# Tuning an antibody Fv against a TusA-related sulfurtransferase

The antibody Fv in this study covered a patch of helix, strand and loop on a bacterial TusA-related sulfurtransferase, a surface rich in charged and polar side chains. All structures and binding outcomes described here were predicted by computer, not measured.

Target sequence: MDIKLVNRSKVKSSKKRTSKFKPLLEAIEKLKPGGQAVEVSYTNEKNINSMRTAVYQFGKQNDIKVKSRRDADNKKIYFFRDK

Starting Fv: VH: EVQLVESGGGLVQPGGSLRLSCAASGFTFSKRNMNWVRQAPGKGLEWVGEIEREGSGHTTHYAESVKGRFTISRDDSKNSLYLQMNSLKTEDTAVYYCARLPPGVPGSTNPDLNLAPWGQGTTVTVSS VL: DIVMTQTPLSLSVTPGQPASISCKSSQSLTIEAGNYYLNWVLQKPGQSPQRLIYEASYRDSGVPDRFSGSGSGTDFTLKISRVEAEDVGVYYCMQDDSGYTFGQGTKLEIK

A model of the two together, with the target as the first chain:
Amino acid sequence: MDIKLVNRSKVKSSKKRTSKFKPLLEAIEKLKPGGQAVEVSYTNEKNINSMRTAVYQFGKQNDIKVKSRRDADNKKIYFFRDK
Amino acid sequence: EVQLVESGGGLVQPGGSLRLSCAASGFTFSKRNMNWVRQAPGKGLEWVGEIEREGSGHTTHYAESVKGRFTISRDDSKNSLYLQMNSLKTEDTAVYYCARLPPGVPGSTNPDLNLAPWGQGTTVTVSS
Amino acid sequence: DIVMTQTPLSLSVTPGQPASISCKSSQSLTIEAGNYYLNWVLQKPGQSPQRLIYEASYRDSGVPDRFSGSGSGTDFTLKISRVEAEDVGVYYCMQDDSGYTFGQGTKLEIK
């Protein structure tokens, strides 16, 4: 299952900081070991660092061992759980 | 206060079965992964297995040494963790701890996130 | 499986002197955000284990600042700047990257 996140520029800004990545974090919460990965398209490297930090902190807060792998040539990052 | 209390240990013959329980209190049990860790007499710590939180579907993971013989389950309504041990071997003799092994969140103000409690252990002796 | 190797397996230390324990993993425990899948656990005589350090270098609540963790990649170190009598016990490193694996343990004694 492909899960898509819209760029922040296409979403009216939220006054609350955590809503920036809410759809991504909801997808991360549903990851299964060895299951489907969350694919995110990005536009610049600064967004990747911010996104990774939010995902890792959310995972730690929820006992989810999430990993990531970047495909820089296609400007995608994948979040997944090892089996 | 956070507590994990194991029970159900005892003496059992090789090939036998035993079920351990762990009663949890003082934290939101259903939102946390839980683990069994054992320690053979005079030996080091050995991870036995993990059962994931309710939101992750209660998925289980096992050390190779116990796969196919041990089954971890939980009952979130009773804040209880279980270890069913079948086909026991003398090398399964150990103190069994129930534990939370969280990754830790530096700087967190939520006390539940960094709690890494261990129970006092229950002794299983497998002897012919 | 990730293998964790501790050295030394036994330490005898004069009170007030430093102690250092090495832990090596069979594969890197570093993630891109600078976080580490490395923990230190102490089991005092007759007691259950207790975590001292998580993410290689962060002390749990109530752990004295004479304990410090460091390292990255595959090489990690626990240091006690001045050993006290209450520090006796067995120290384990533990990885939580892929499952959980403990090192063999390092027994710390006072001489």

Numbering runs sequentially along each chain. Binder residues are labelled VH or VL, and unlabelled residues belong to the target. Each trial was built on, and compared with, the best design so far, called the template.

In the starting model, VH surrounded target residues Lys60 to Asp63 and reached Glu29, Pro33 and Arg81. VL met Arg52, Tyr56, Lys60, Lys65 and Lys67.

## 1. VH Arg53Asn and VH Ser56Arg

With VH Arg53Asn and VH Ser56Arg, both in CDR-H2, predicted binding dropped sharply. VH Arg53 had formed a salt bridge with Glu29 and lain against Asn62, hydrogen-bonding to its backbone, while VH Ser56 had only grazed Ile64 and Arg81. The variant could not be placed reliably, so its contacts were unknown, but a short, neutral asparagine cannot supply that salt bridge.

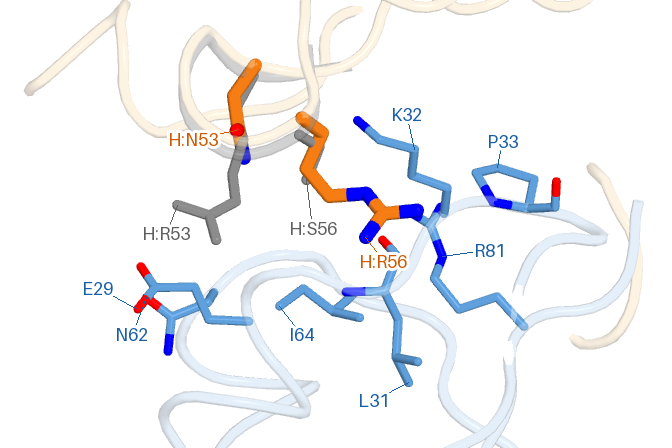
VH Arg53Asn and VH Ser56Arg laid onto the earlier pose near target Glu29, Asn62, Ile64 and Arg81, with old side chains gray, new ones orange and target residues blue. Each close-up shows one of several predicted models, with close polar atoms joined by dashes; a bond that most other predictions lack is treated as absent in the text.

## 2. VH Val105Tyr and VL Gly99Ala

With VH Val105Tyr and VL Gly99Ala in place, the Fv was predicted to bind better, and it became the template. In CDR-H3, the valine had rested on Lys60 alone, whereas the larger tyrosine also covered Gln57 and Gln61. The alanine in CDR-L3 kept a backbone hydrogen bond to Lys65. Elsewhere, VH Pro103 settled against Asp63 and VL Tyr37 against Lys67. The broader packing may have helped, though neither substitution was tested alone.

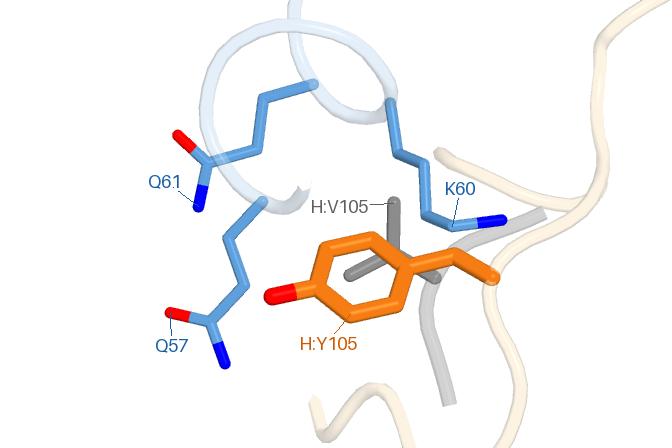
VH Val105Tyr beside target Gln57, Lys60 and Gln61.

## 3. VH Gly55Lys, VH Pro106Tyr, VH Thr109Ser and VL Ile31Asp

Swapped into the template, VH Gly55Lys, VH Pro106Tyr, VH Thr109Ser and VL Ile31Asp boosted modelled binding, and all were carried forward. Where the CDR-H2 glycine had hardly reached Glu29, lysine formed a salt bridge, a plausible contributor to the gain. Neither CDR-H3 position held a lasting contact before or after, and the new CDR-L1 aspartate merely brushed Tyr56. Nearby, VL Glu32 and VL Ala33 gained packing against Arg52, and VL Glu32 hydrogen-bonded to the Arg70 backbone, while VH Pro103 left Asp63.

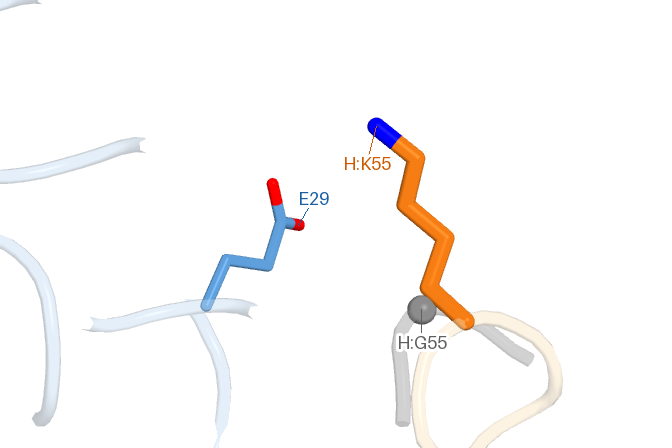
VH Gly55Lys beside target Glu29.

## 4. VH Tyr105Trp and VL Ala33Asn

The variant carrying VH Tyr105Trp and VL Ala33Asn underperformed the template in the predictions. Tryptophan retained the packing against Lys60 and Gln61 but lost Gln57. Asparagine, like the alanine, lay against Arg52 and Tyr56, and it added hydrogen bonds to both and to Ser68, while VL Glu32 lost its packing against Arg52. Polar groups shed water on entering an interface, and the new bonds may not have repaid that cost.

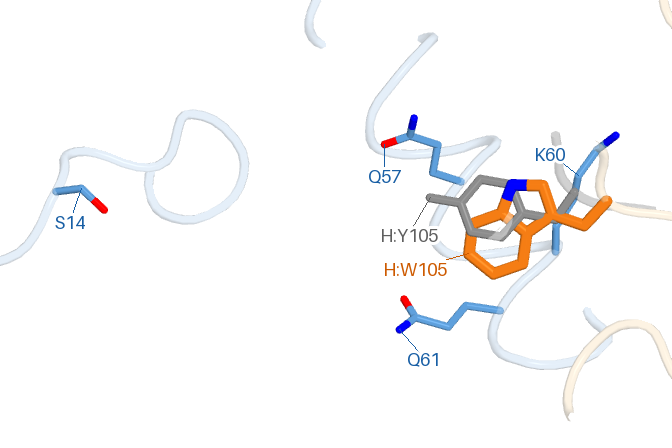
VH Tyr105Trp beside target Gln57, Lys60 and Gln61.

## 5. VH Lys55His and VL Asn35Phe

In computed binding, the variant with VH Lys55His and VL Asn35Phe was severely impaired. Histidine still met Glu29, but through packing and a hydrogen bond instead of a salt bridge. In CDR-L1, phenylalanine leaned on Tyr56 as the asparagine had. New hydrogen bonds joined the VH Gly104 backbone to Lys60 and VL Asp31 to Tyr56. Losing the charge pair may have hurt, but the contacts did not explain so large a fall.

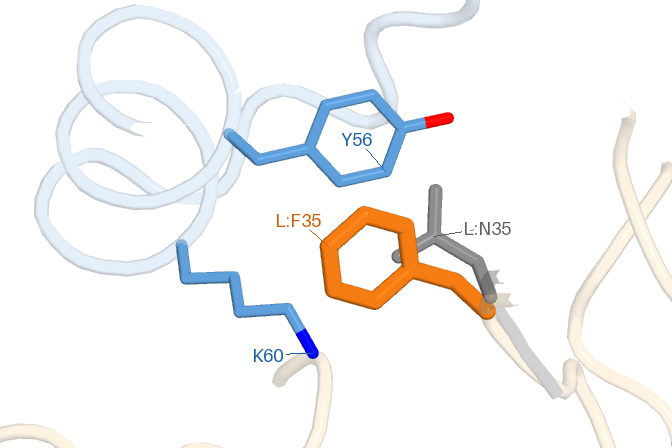
VL Asn35Phe beside target Tyr56 and Lys60.

## 6. VH Lys31Val and VL Glu32Arg

Given VH Lys31Val and VL Glu32Arg, predicted binding fell steeply. The CDR-H1 position made only glancing contacts with either side chain. VL Glu32, however, had packed against Arg52 and Arg69, paired with the charge of Arg52 and hydrogen-bonded to the Arg70 backbone. Its replacement only skimmed Arg69, and VL Ala33 also came away from Arg52. A positive charge beside two target arginines was probably repelled.

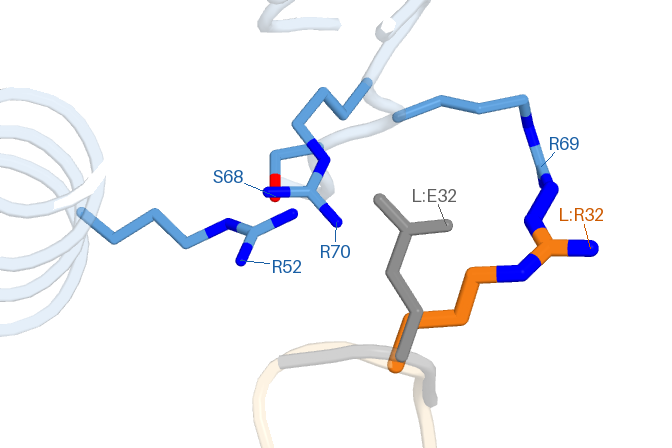
VL Glu32Arg beside target Arg52, Arg69 and Arg70.

## 7. VH Pro103Gln and VH Tyr105Ser

With VH Pro103Gln and VH Tyr105Ser in CDR-H3, the Fv was expected to bind better, and it became the template. Glutamine lay against Lys65, whereas proline had met Lys60. Serine gave up the tyrosine's broad packing and just touched Lys60. VH Arg53 lost a hydrogen bond to Asn62 while keeping the one to its backbone, VL Ala99 lost its bond to Lys65, and VL Asp97 came near the like-charged Asp82. These changes, mostly losses, did not account for the improvement.

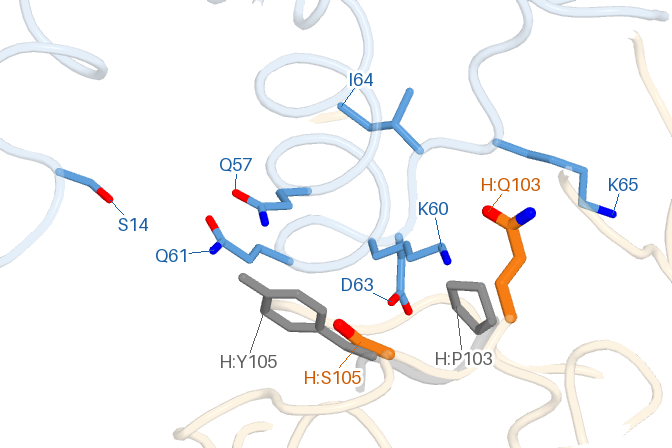
VH Tyr105Ser and VH Pro103Gln beside target Gln57, Lys60, Gln61 and Lys65.

## 8. VH Lys55Gly, VH Gln103Pro, VL Glu32Asp and VL Ala33Phe

Introduced together, VH Lys55Gly, VH Gln103Pro, VL Glu32Asp and VL Ala33Phe impaired modelled binding. The VH reversions removed the lysine's salt bridge to Glu29 and the glutamine's packing against Lys65. The shorter aspartate still paired with Arg52, but lacked the glutamate's packing and its bond to the Arg70 backbone. Phenylalanine extended the alanine's footprint to Asn49 and Thr53, apparently without making up the difference.

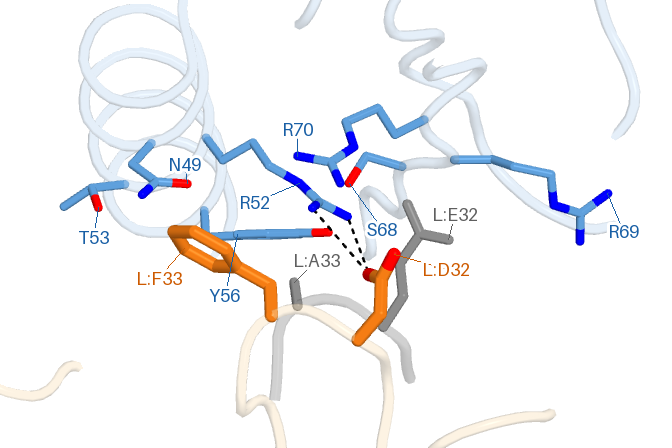
VL Ala33Phe and VL Glu32Asp beside target Asn49, Arg52, Thr53, Tyr56 and Arg70.

## 9. VH Pro102Ala and VL Glu32Asp

The combination of VH Pro102Ala and VL Glu32Asp roughly matched the template in predicted binding and was not adopted. Aspartate again kept only the Arg52 salt bridge. In CDR-H3, alanine nestled against Asp63, where proline had made no stable contact. Hydrogen bonds formed from VL Asn35 to Lys60 and from the VL Ala99 backbone to Lys65, while VL Asp97 moved away from Asp82 and VH Gln103 left Lys65. Gains and losses may have cancelled.

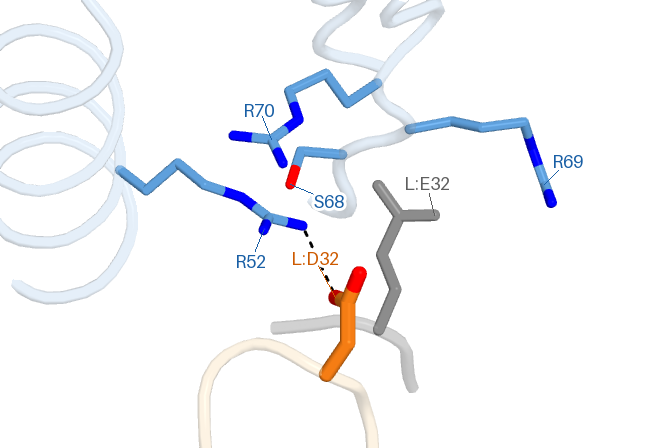
VL Glu32Asp beside target Arg52, Arg69 and Arg70.

## 10. VH Lys55Gly, VH Gln103Pro, VH Ser105Asp and VL Glu32Asp

The variant with VH Lys55Gly, VH Gln103Pro, VH Ser105Asp and VL Glu32Asp was much weaker in computed binding. As in trial 8, glycine lost Glu29 and the VL aspartate retained only its salt bridge. Proline traded the glutamine's Lys65 contact for Lys60. VH Asp105 also rested against Lys60 but formed no salt bridge, so its charge may have entered the interface without compensation.

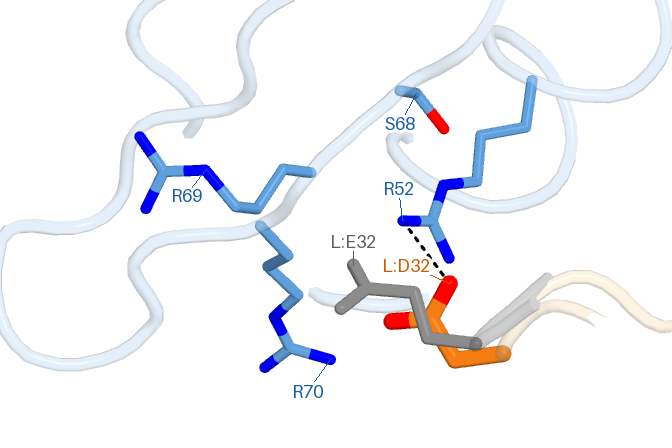
VL Glu32Asp with target Arg52, Ser68, Arg69 and Arg70.

## 11. VH Arg32Leu and VH Glu52Thr

With VH Arg32Leu and VH Glu52Thr, predicted binding plunged. In CDR-H1, VH Arg32 had formed a salt bridge with Asp63 and a hydrogen bond to the Gln61 backbone, while VH Glu52 in CDR-H2 had paired with Arg81. No trustworthy pose emerged for the variant. Neither neutral replacement can form a salt bridge, which suggested that one or both pairs mattered.

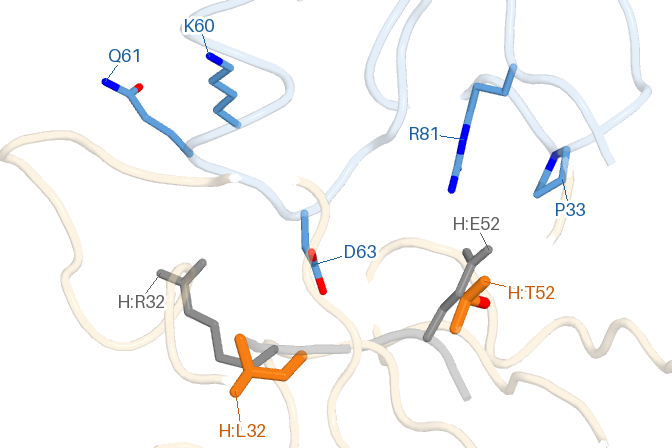
VH Arg32Leu and VH Glu52Thr with target Gln61, Asp63 and Arg81.

## 12. VH Lys31Glu and VH Arg32Lys

Carrying VH Lys31Glu and VH Arg32Lys, the Fv was expected to bind far worse. The new lysine preserved the arginine's charge but only grazed Gln61 and Asp63, and VH Gln103 lost Lys65. The glutamate, like its predecessor, brushed Asp63. Arginine's longer reach and forked hydrogen-bonding group may have been needed, though an acid near Asp63 could also have hurt.

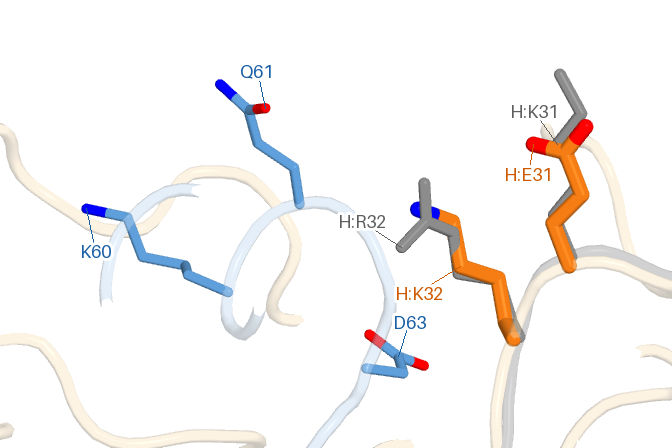
VH Arg32Lys and VH Lys31Glu beside target Lys60, Gln61 and Asp63.

## 13. VH Arg53Tyr and VL Asp97Ser

Placed in the template, VH Arg53Tyr and VL Asp97Ser greatly weakened modelled binding. Tyrosine lost the Glu29 salt bridge and scarcely met Asn62. In CDR-L3, serine kept the backbone hydrogen bond to Lys67 and removed the like charge near Asp82, but reduced the Lys67 salt bridge to a hydrogen bond. VH Arg32 also lost its bridge to Asp63, and VH Gln103 its packing against Lys65. The broken charge pairs were a likely cause.

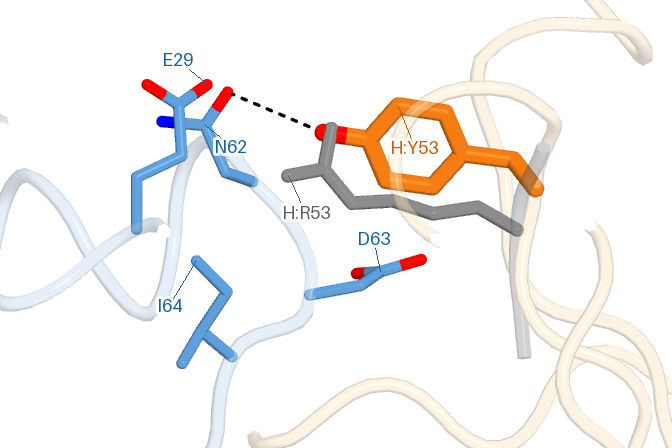
VH Arg53Tyr beside target Glu29, Asn62 and Asp63.

## 14. VH Gly104Asp and VL Asp96Glu

The design with VH Gly104Asp and VL Asp96Glu fell far short of the template in the predictions. The CDR-H3 glycine had held no persistent contact, and the CDR-L3 aspartate had only skimmed Lys65. The variant had no dependable pose, and contacts offered no explanation. These residues may have helped shape their loops.

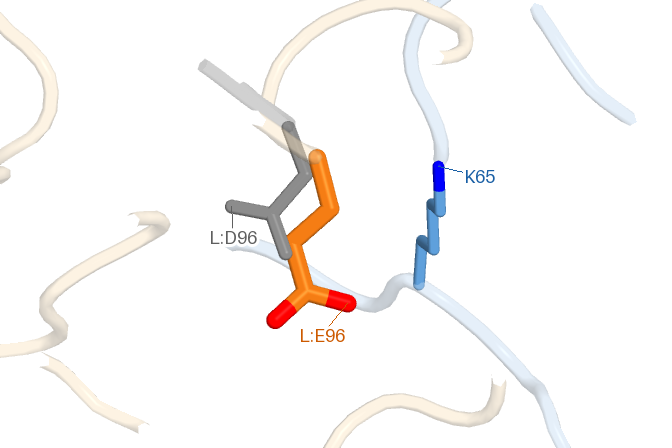
VL Asp96Glu with target Lys65.

## 15. VH Leu113Tyr, VL Asn35Phe, VL Glu55Asp and VL Tyr100Trp

In predicted binding, the variant with VH Leu113Tyr, VL Asn35Phe, VL Glu55Asp and VL Tyr100Trp was strongly impaired. The CDR-H3 tyrosine lost the leucine's packing against Gln61, and the CDR-L3 tryptophan lost a faint contact with Lys65. Phenylalanine spread over Tyr56, Gln57 and Lys60, where asparagine had just brushed Tyr56, and the CDR-L2 aspartate kept the Lys60 salt bridge.

The pose also shifted. Despite new contacts with Tyr56 and Gln61, VH Arg32 lost its bond to the Gln61 backbone, VH Arg53 its packing against Asn62, and VH Arg100 its salt bridge with Asp63. The added bulk may have displaced the Fv.

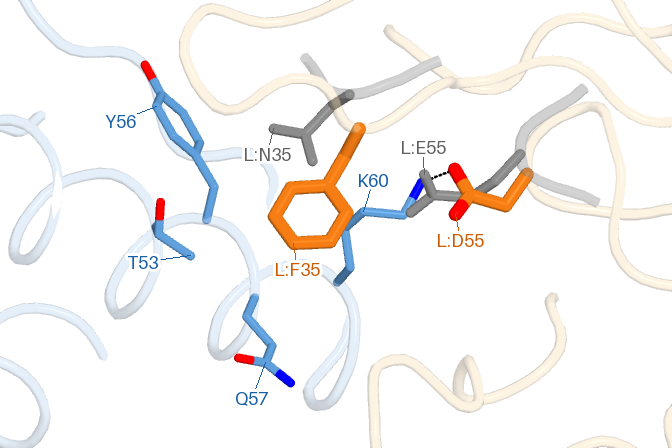
VL Asn35Phe and VL Glu55Asp near target Tyr56, Gln57 and Lys60, with the old binder laid onto the new pose.

## The final design and what the target wants

The best design came from trial 7: VH: EVQLVESGGGLVQPGGSLRLSCAASGFTFSKRNMNWVRQAPGKGLEWVGEIEREKSGHTTHYAESVKGRFTISRDDSKNSLYLQMNSLKTEDTAVYYCARLPQGSYGSSNPDLNLAPWGQGTTVTVSS VL: DIVMTQTPLSLSVTPGQPASISCKSSQSLTDEAGNYYLNWVLQKPGQSPQRLIYEASYRDSGVPDRFSGSGSGTDFTLKISRVEAEDVGVYYCMQDDSAYTFGQGTKLEIK

It carried VH Gly55Lys, VH Pro103Gln, VH Val105Ser, VH Pro106Tyr, VH Thr109Ser, VL Ile31Asp and VL Gly99Ala. It was predicted to bind far better than the starting Fv, with moderate confidence in the modelled interface.

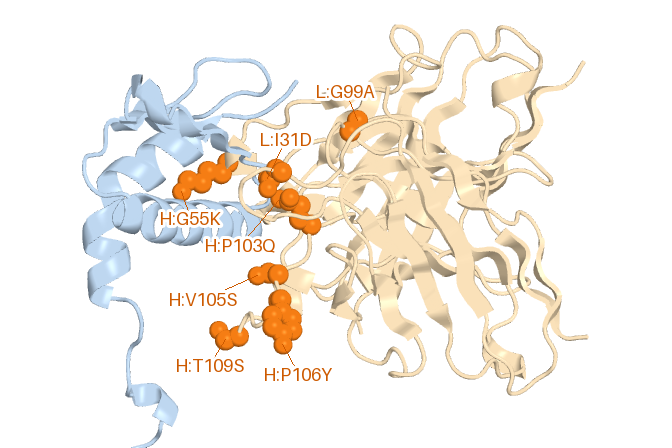
The final complex, with the target pale blue, the binder pale orange and side chains that differ from the start as orange spheres.

Because substitutions came in groups, lessons about single positions remained inferences. The predictions favored long, positive side chains facing the target's acids: VH Arg32 and VH Arg100 at Asp63, and VH Arg53 and VH Lys55 at Glu29. They favored acids facing its basic residues: VH Glu52 at Arg81, VL Glu55 at Lys60, VL Asp97 at Lys67 and VL Glu32 at Arg52, where aspartate was tolerated in one combination. Around these, VH Asn33 hydrogen-bonded to Asp63, while VL Ala33, VH Gln103 and VH Leu113 supplied packing. VH position 105 accepted tyrosine or serine in different settings.

The predictions disfavored combinations that removed or reversed the paired charges, altered VH Gly104 and VL Asp96 together, or enlarged VL Ala33, VL Asn35 or VH Leu113. On this surface, they favored preserving well-placed opposite charges over adding bulk.